Target, an HTH LytTR-type domain-containing protein from bacteria: MARLLAPASTAPAAPPLRWIRASSGELTHQVPVDQVLYFQADDKYTVVRTAQAEHLIRTPILELAAQLDPQQFQQVHRSTLVNLAALAGTRRDEASRLWLRLHGVAQELPVSRAYVHLFRAM

Starting binder, a 126-residue nanobody (VHH): EVQLQASGGGLVQAGGSLRLSCAASGRDASDRYMAWFRQAPGKEREFVTAIRRSGRPSSYTDSVKGRFTISRDNAKNTVYLEMNSLKPEDTAVYYCATADPLSTIVPGVEGSYDYWGQGTQVTVSS

Here is the predicted structure of the unmutated complex.
């Protein structure tokens, strides 16, 4: 429902990103977007997590959200975009906070209150 | 250059708990990606868990999920491993290791880590 209220981009001039370019020393990794499980802000950088590795990039979460396919990646926290294809389930903790469980990694991702409505049971 | 000092090991009965510490010192010791590895007698060294510079855990090996918790105190440049519900198969020398947070890191690969501590022995009696 929240996507229905977002204004249609008057000029989505470029197609969604298919690759993330992440530098590590002399090597630039070209990471397929489909392999990314989540993006998460961490201090001055954004973590790009795949099943195998973590990469760092300087692109902020808000800018990534604008360049990624919203049917593939969903913002769930101001700091976090999740690949919906990687979503394995949800869990509530003792404080009733919502956590996302993902295929391929043990780390659970918190969902901020602004996004909890996206994960209601059908 | 970073020096790592692991401590807190000891002898404990199955079901018990221990808290390991890894203190980092030296030039560039802050803001590091930190990991715990362990090596049981006669086995290859294996990855246990890692923590990002922010204090967010990045990964846990399957055999310790729900029992071990990694955390850090950046004011002390120290990373902790809380080990609960210990089992005899947890018996090992536990090593801490650190990596440049600006590089690509494969958490379970030793080559990702540029500095290592000397280890601390954990023995879990049955």
């Amino acid at each position: 429902m929240a996507r229905l209220l977002a204004p249609a981009s008057t000029a989505p001039a470029a197609p969604p990103l298919r690759w993330i370019r992440a530098s590590s020393g002399e090597l630039t990794h070209q990471v397929p977007v489909d392999q990314v499980l989540y993006f998460q802000a961490d201090d001055k950088y954004t973590v790009v997590r795949t099943a195998q590795a973590e990469h760092l990039i300087r692109t902020p979460i808000l800018e990534l959200a604008a360049q990624l396919d919203p049917q593939q990646f969903q913002q769930v926290h101001r700091s976090t975009l999740v690949n919906l294809a990687a979503l394995a389930g949800t869990r509530r903790d003792e404080a009733s906070r919502l956590w996302l469980r993902l295929h391929g990694v043990a780390q659970e991702l918190p969902v901020s209150r602004a996004y909890v409505h996206l994960f209601r049971a059908m | 250059e970073v020096q790592l000092q692991a401590s807190g090991g000891g002898l404990v009965q199955a079901g018990g708990s221990l808290r390991l510490s890894c203190a980092a010192s030296g030039r560039d010791a802050s803001d590091r990606y930190m990991a715990w590895f362990r090596q049981a007698p006669g086995k290859e060294r294996e990855f246990v868990t890692a923590i990002r510079r922010s204090g967010r855990p990045s990964s846990y090996t399957d055999s310790v999920k729900g029992r071990f918790t990694i955390s850090r105190d950046n004011a002390k440049n120290t990373v902790y491993l809380e080990m609960n519900s210990l089992k005899p198969e947890d018996t090992a020398v536990y090593y801490c290791a650190t990596a440049d947070p600006l590089s690509t890191i494969v958490p379970g690969v030793e080559g990702s880590y540029d500095y290592w501590g000397q280890g601390t022995q954990v023995t879990v009696s049955s």

The site lies mostly on the target's strands, which supply Ser23, Ser24, His29, Tyr38, Gln40, Asp42, Tyr45, Val47, Arg49, Ala53 to Leu56 and Arg101. Loops add Asp43, Ala51, Gln52 and Gly104 to Pro110. Residues are numbered sequentially along each chain, not by an antibody scheme.

All structures and binding effects described here are computed, not observed. Each trial edits the best design so far, called the incumbent, and is compared with it. The first incumbent is the starting nanobody, which cannot be placed on the target with confidence.

## Trial 1: S54H

The S54H variant's affinity for the target is estimated to be lower than the incumbent's. The edit replaces a small hydroxyl side chain in CDR2 with an imidazole ring. Neither design has a reliable pose, so contacts cannot explain the decline. Ser54 stays.

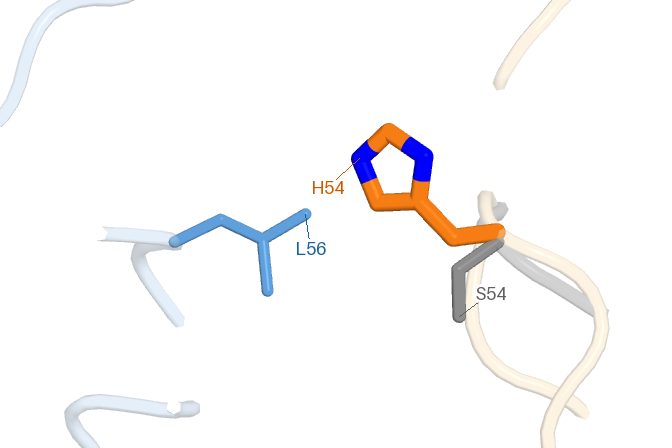
S54H near target Leu56, with the old binder laid onto the new pose; in the close-ups, the old side chain is gray, the new one orange and target residues blue. Only one of the repeated predictions is pictured each time, with dashes for its possible hydrogen bonds; some don't hold up in repeat predictions, and the text doesn't count them.

## Trial 2: S103D

The S103D variant is predicted to bind about as tightly as the incumbent. The edit adds a negative charge to CDR3, but the pose remains uncertain and no partner for the carboxylate can be assigned. It is not kept.

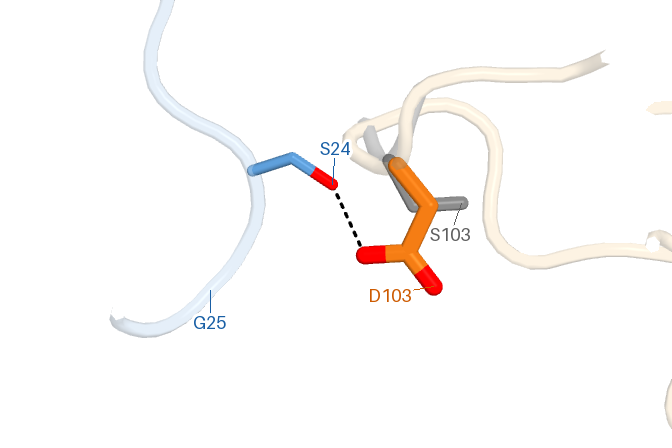
S103D with target Ser24 and Gly25.

## Trial 3: R52K/R53K

Against the target, R52K/R53K makes for a worse predicted binder. Both CDR2 positions keep their positive charge but exchange a flat guanidinium group for an amine with fewer hydrogen-bond donors. Charge alone therefore seems insufficient at one or both, although no dependable pose shows why. The arginines stay.

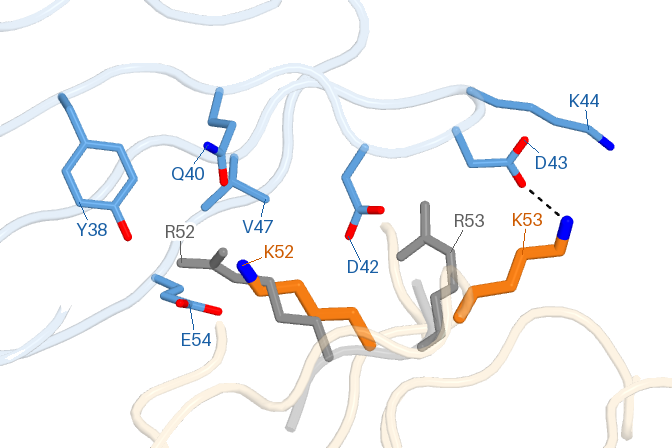
R52K/R53K with target Tyr38, Gln40, Asp42, Asp43, Lys44, Val47 and Glu54.

## Trial 4: Y33I/S58P

The estimated affinity of Y33I/S58P falls below the incumbent's. The first edit removes an aromatic ring from CDR1, and the second removes a hydroxyl and a backbone NH from CDR2. The pose is unresolved before and after, and the effects cannot be separated. Neither edit is kept.

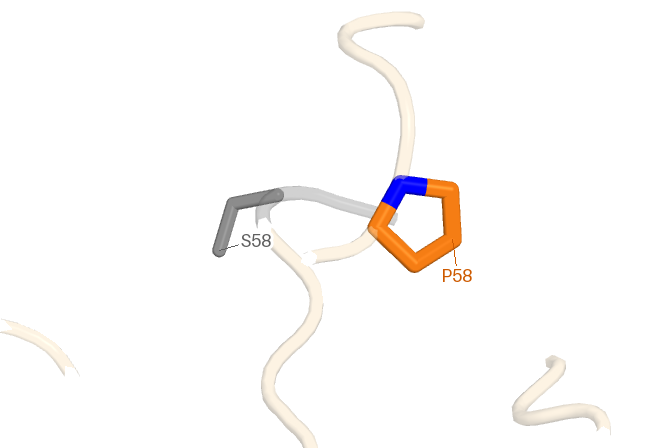
S58P, with the old binder laid onto the new pose and no target residue close enough to be drawn.

## Trial 5: S103A

The S103A variant is predicted to bind more tightly than the incumbent. The nanobody now adopts a credible pose, in which its Ala103 only grazes target Ser24 and Glu54. Such light contact does not explain the gain. Since aspartate here changed little, a small nonpolar side chain may favor a CDR3 shape that fits the site. S103A is carried forward.

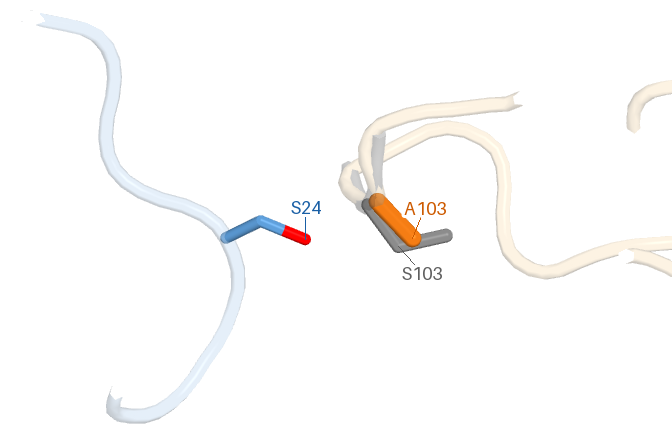
S103A with target Ser24.

## Trial 6: P107Y

P107Y makes for a far better predicted binder. In CDR3, Pro107 only brushes target Arg49, Gln52 and Ala53. Tyr107 packs against these residues and Glu54, hydrogen-bonds to Arg49 and Glu54, and forms a backbone-to-backbone hydrogen bond with Gln52. Elsewhere, binder Tyr33 gains packing on target Glu54, while binder Arg52 loses its packing on target Asp42.

Tyrosine plausibly suits this patch because its ring covers the surface while its hydroxyl can both donate and accept hydrogen bonds between oppositely charged residues. It also supplies the backbone NH that proline lacks. P107Y joins the incumbent.

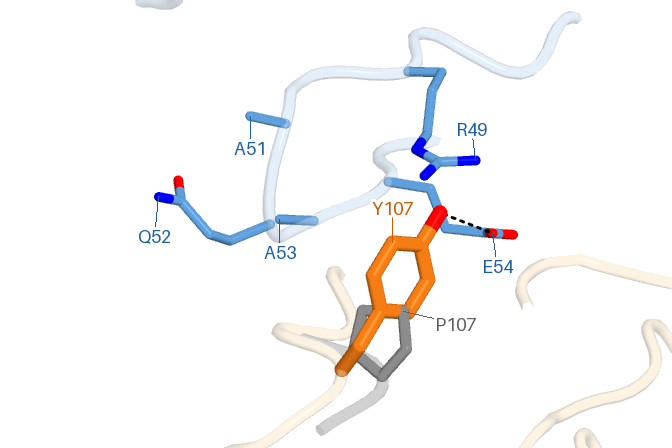
P107Y with target Arg49, Ala51, Gln52, Ala53 and Glu54.

## Trial 7: S58K

The S58K variant's estimated affinity is far below the incumbent's. Binder Ser58 hydrogen-bonds to target Glu54 and, through its backbone, to target Arg49. Lys58 makes only glancing contact with these residues and with target Asp42 and Gln107.

The disturbance spreads to binder Arg52, which loses its hydrogen bonds to target Tyr38 and Gln40. New contacts, Arg52 packing on target Leu56 and binder Tyr33 hydrogen-bonding to target Glu54, do not compensate. The position probably needs a short polar side chain that leaves its neighbors in place. Ser58 stays.

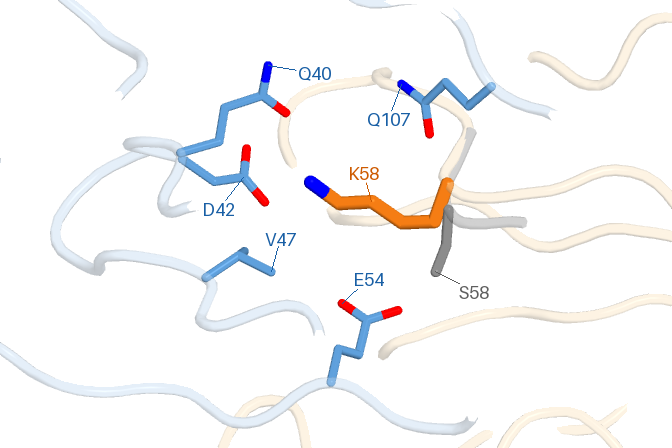
S58K with target Gln40, Asp42, Val47, Glu54 and Gln107.

## Trial 8: S54F/I105T

The S54F/I105T variant is predicted to bind far less tightly than the incumbent, and its pose becomes unreliable. In the incumbent, Ser54 hydrogen-bonds to target Asp42, and Ile105 of CDR3 pairs its backbone with that of target Glu54.

Phenylalanine cannot reproduce the serine's bond, whereas threonine could in principle keep a backbone pairing. Together with the decline for S54H, this suggests that position 54 tolerates rings poorly, though I105T may share the blame. Both edits are dropped.

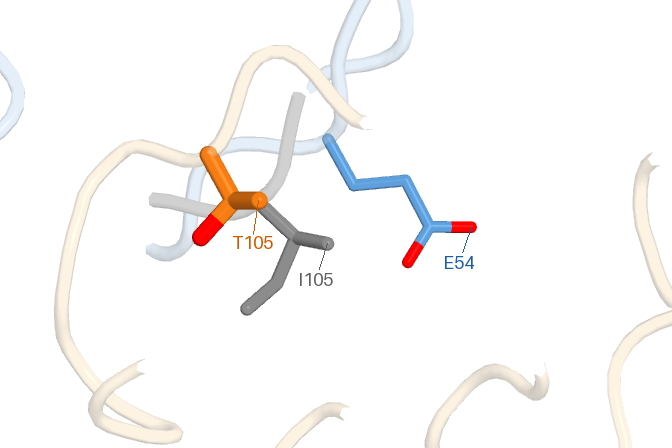
I105T with target Glu54.

## Trial 9: R52H

Against the target, R52H makes for a far worse predicted binder. Binder Arg52 hydrogen-bonds to target Tyr38 and Gln40, packs on Val47 and forms a salt bridge with Glu54. With His52, no trustworthy pose remains. Histidine is shorter and mostly uncharged, so it probably cannot link these residues as arginine does. Arg52 stays.

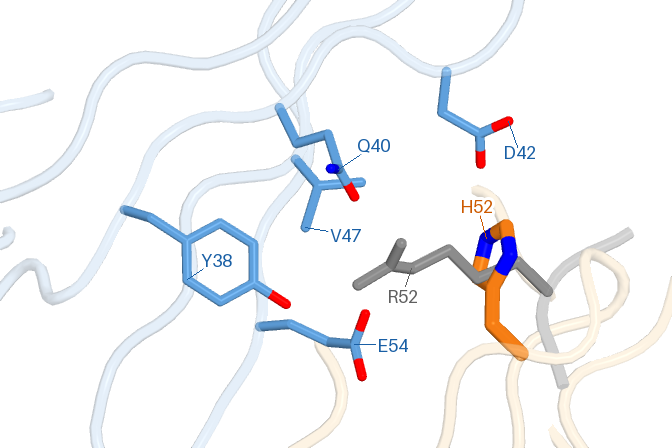
R52H with target Tyr38, Gln40, Asp42, Val47 and Glu54.

## Trial 10: S58Y/Y107R

The affinity of S58Y/Y107R is estimated to be far lower than the incumbent's, and the variant cannot be placed with confidence. The edits replace two binder residues that each hydrogen-bond to target Arg49 and Glu54. Tyrosine may be too bulky at position 58, while arginine at 107 gives up the ring's packing and may be repelled by target Arg49. Either could account for the loss, and neither is kept.

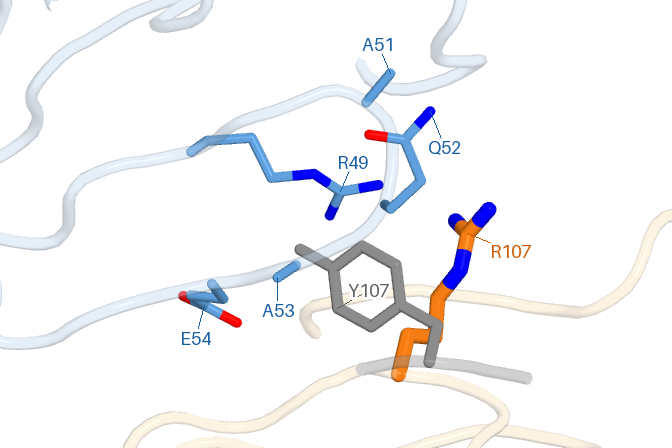
Y107R with target Arg49, Ala51, Gln52, Ala53 and Glu54.

## Trial 11: L102Q

The L102Q variant is predicted to bind about as tightly as the incumbent. Leu102 in CDR3 packs on target Tyr45, and Gln102 keeps that packing while adding a hydrogen bond to the same residue. Binder Arg56 also gains a salt bridge with target Asp42. The added polar contacts bring no net benefit, perhaps because they replace similar interactions with water. Leu102 stays.

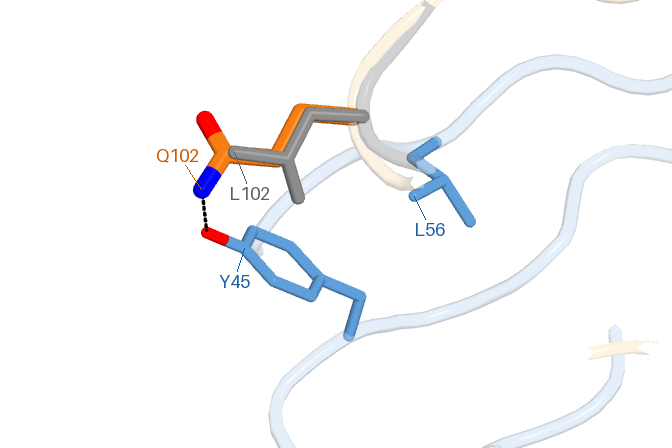
L102Q with target Tyr45 and Leu56.

## Trial 12: R53H/T104I

R53H/T104I makes for a far worse predicted binder. Binder Arg53 forms a salt bridge with target Asp43, which His53 replaces with a hydrogen bond and packing. In CDR3, Thr104 packs on target His29 and His55, hydrogen-bonds to His55, and makes a backbone hydrogen bond to Ser24. Ile104 merely packs on Ser24 and His29.

Isoleucine is branched like threonine but has no hydroxyl, so the lost bonding at position 104 is a plausible cause. This trial does not separate it from R53H, and both edits are dropped.

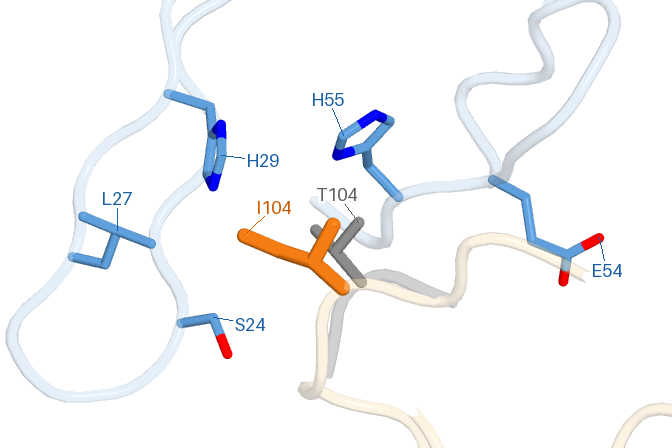
T104I with target Ser24, Leu27, His29, Glu54 and His55.

## Trial 13: R56W/S59E

The R56W/S59E variant's estimated affinity is higher than the incumbent's. In CDR2, Arg56 packs on and hydrogen-bonds to target Gln40, and also bonds to the backbone of target Ala41. Trp56 gives up the Ala41 bond, keeps the Gln40 interactions, and extends its packing to target Gln107 and Pro110.

Binder Ser59 lies only loosely against target Arg49 and Gln107. Glu59 forms a salt bridge with Arg49, packs on target Ala106 and hydrogen-bonds to its backbone. Both edits thus reach the same target loop, one with a broad ring and the other with a carboxylate that also complements a nearby positive charge. Their contributions cannot be separated, and both are carried forward.

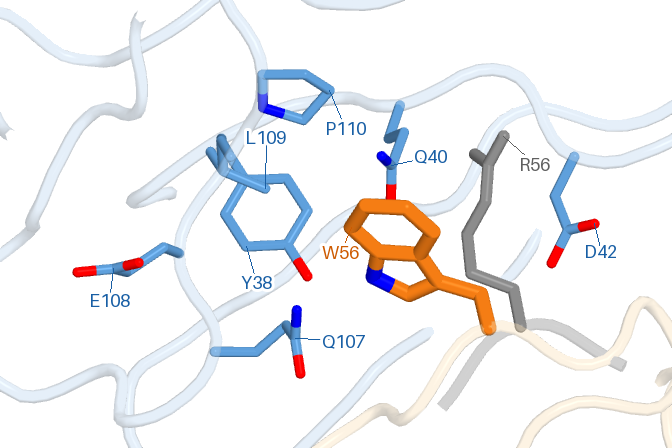
R56W with target Tyr38, Gln40, Asp42, Gln107, Glu108, Leu109 and Pro110.

## Trial 14: R52S

The R52S variant is predicted to bind far less tightly than the incumbent, and no longer has a reliable pose. Serine is presumably too short to replace binder Arg52's hydrogen bonds to target Tyr38 and Gln40 or its packing on Val47 and Glu54, and it cannot form the Glu54 salt bridge. Along with histidine, and lysine in a paired edit, this points to a need for both arginine's reach and its guanidinium group. Arg52 stays.

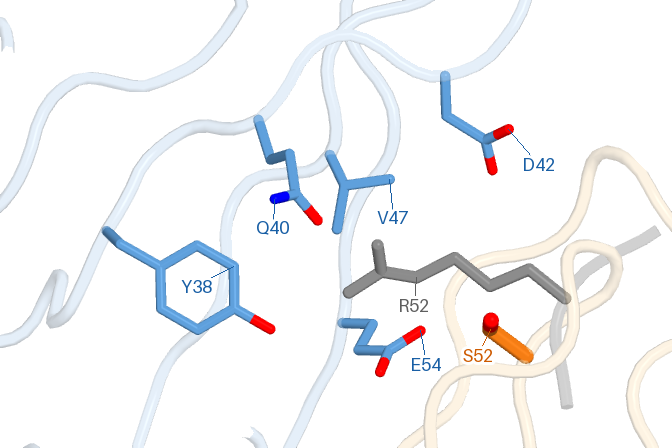
R52S with target Tyr38, Gln40, Asp42, Val47 and Glu54.

## Trial 15: R53K/L102E

Against the target, R53K/L102E leaves predicted binding essentially unchanged. Binder Lys53 preserves the salt bridge with target Asp43 and adds packing there. Leu102 packs on target Tyr45 and Leu56 in the incumbent. Glu102 loses Leu56 but still packs on Tyr45, hydrogen-bonds to it, and forms a salt bridge with target Lys44. Binder Trp56 loses its packing on target Pro110. The gains and losses may cancel, and neither edit is kept.

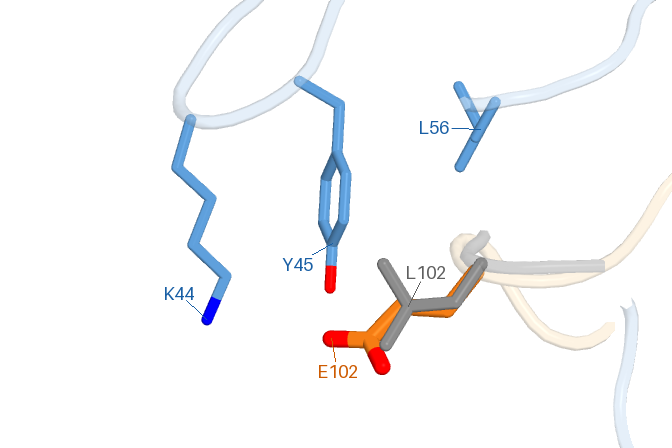
L102E with target Lys44, Tyr45 and Leu56.

## Trial 16: R53N

The R53N variant's affinity is estimated to be close to the incumbent's. Binder Asn53 loses the salt bridge with target Asp43 and makes no persistent contact with the target, so that bridge appears to contribute little. In hindsight, R52K and T104I are the likelier causes of the declines in trials 3 and 12, although neither was tried alone. Arg53 stays.

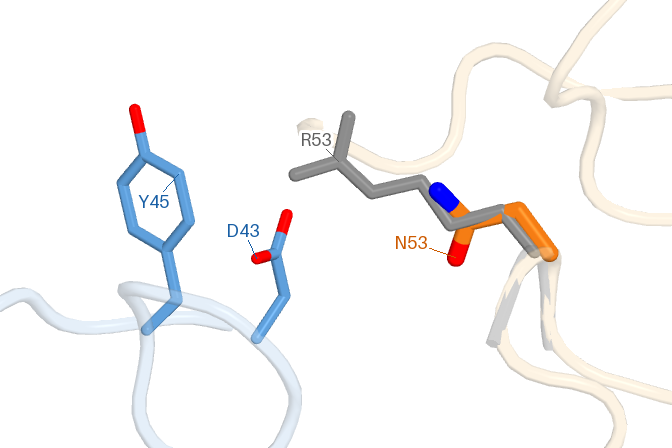
R53N with target Asp43 and Tyr45.

## The resulting design

The best design is the incumbent from trial 13, which carries R56W/S59E/S103A/P107Y. It is predicted to bind far better than the starting nanobody, and its interface is modelled with confidence.

Final sequence: EVQLQASGGGLVQAGGSLRLSCAASGRDASDRYMAWFRQAPGKEREFVTAIRRSGWPSEYTDSVKGRFTISRDNAKNTVYLEMNSLKPEDTAVYYCATADPLATIVYGVEGSYDYWGQGTQVTVSS

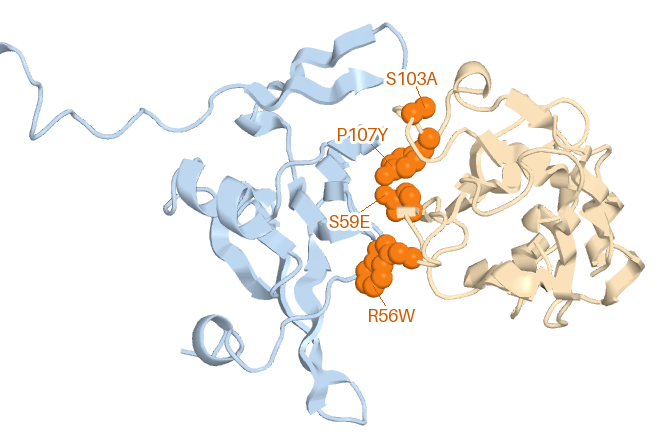
The final complex, with the target in pale blue, the binder in pale orange and the side chains that differ from the start as orange spheres.

## What the target wants

The predictions favor a binder that surrounds target Glu54 and Arg49 using both CDR2 and CDR3. The best-supported binder residues are arginine at 52, linking target Tyr38, Gln40, Val47 and Glu54; a small hydroxyl side chain at 58; and tyrosine at 107, which combines packing with hydrogen bonds. Alanine is preferred at 103, despite making little contact.

With less certainty, the predictions favor binder Ser54 facing target Asp42, Thr104 facing target His55, and backbone pairing between binder Ile105 and target Glu54. Binder Trp56 and Glu59 are favored as a pair that extends the interface onto the target loop from Ala106 to Pro110.

Binder positions 53 and 102 appear tolerant, and adding polar contacts at 102 brings no predicted gain. The changes to avoid are replacing Arg52, placing long or bulky side chains at 54 or 58, and, on the evidence of paired edits, removing the hydroxyl at 104 or the aromatic ring at 107.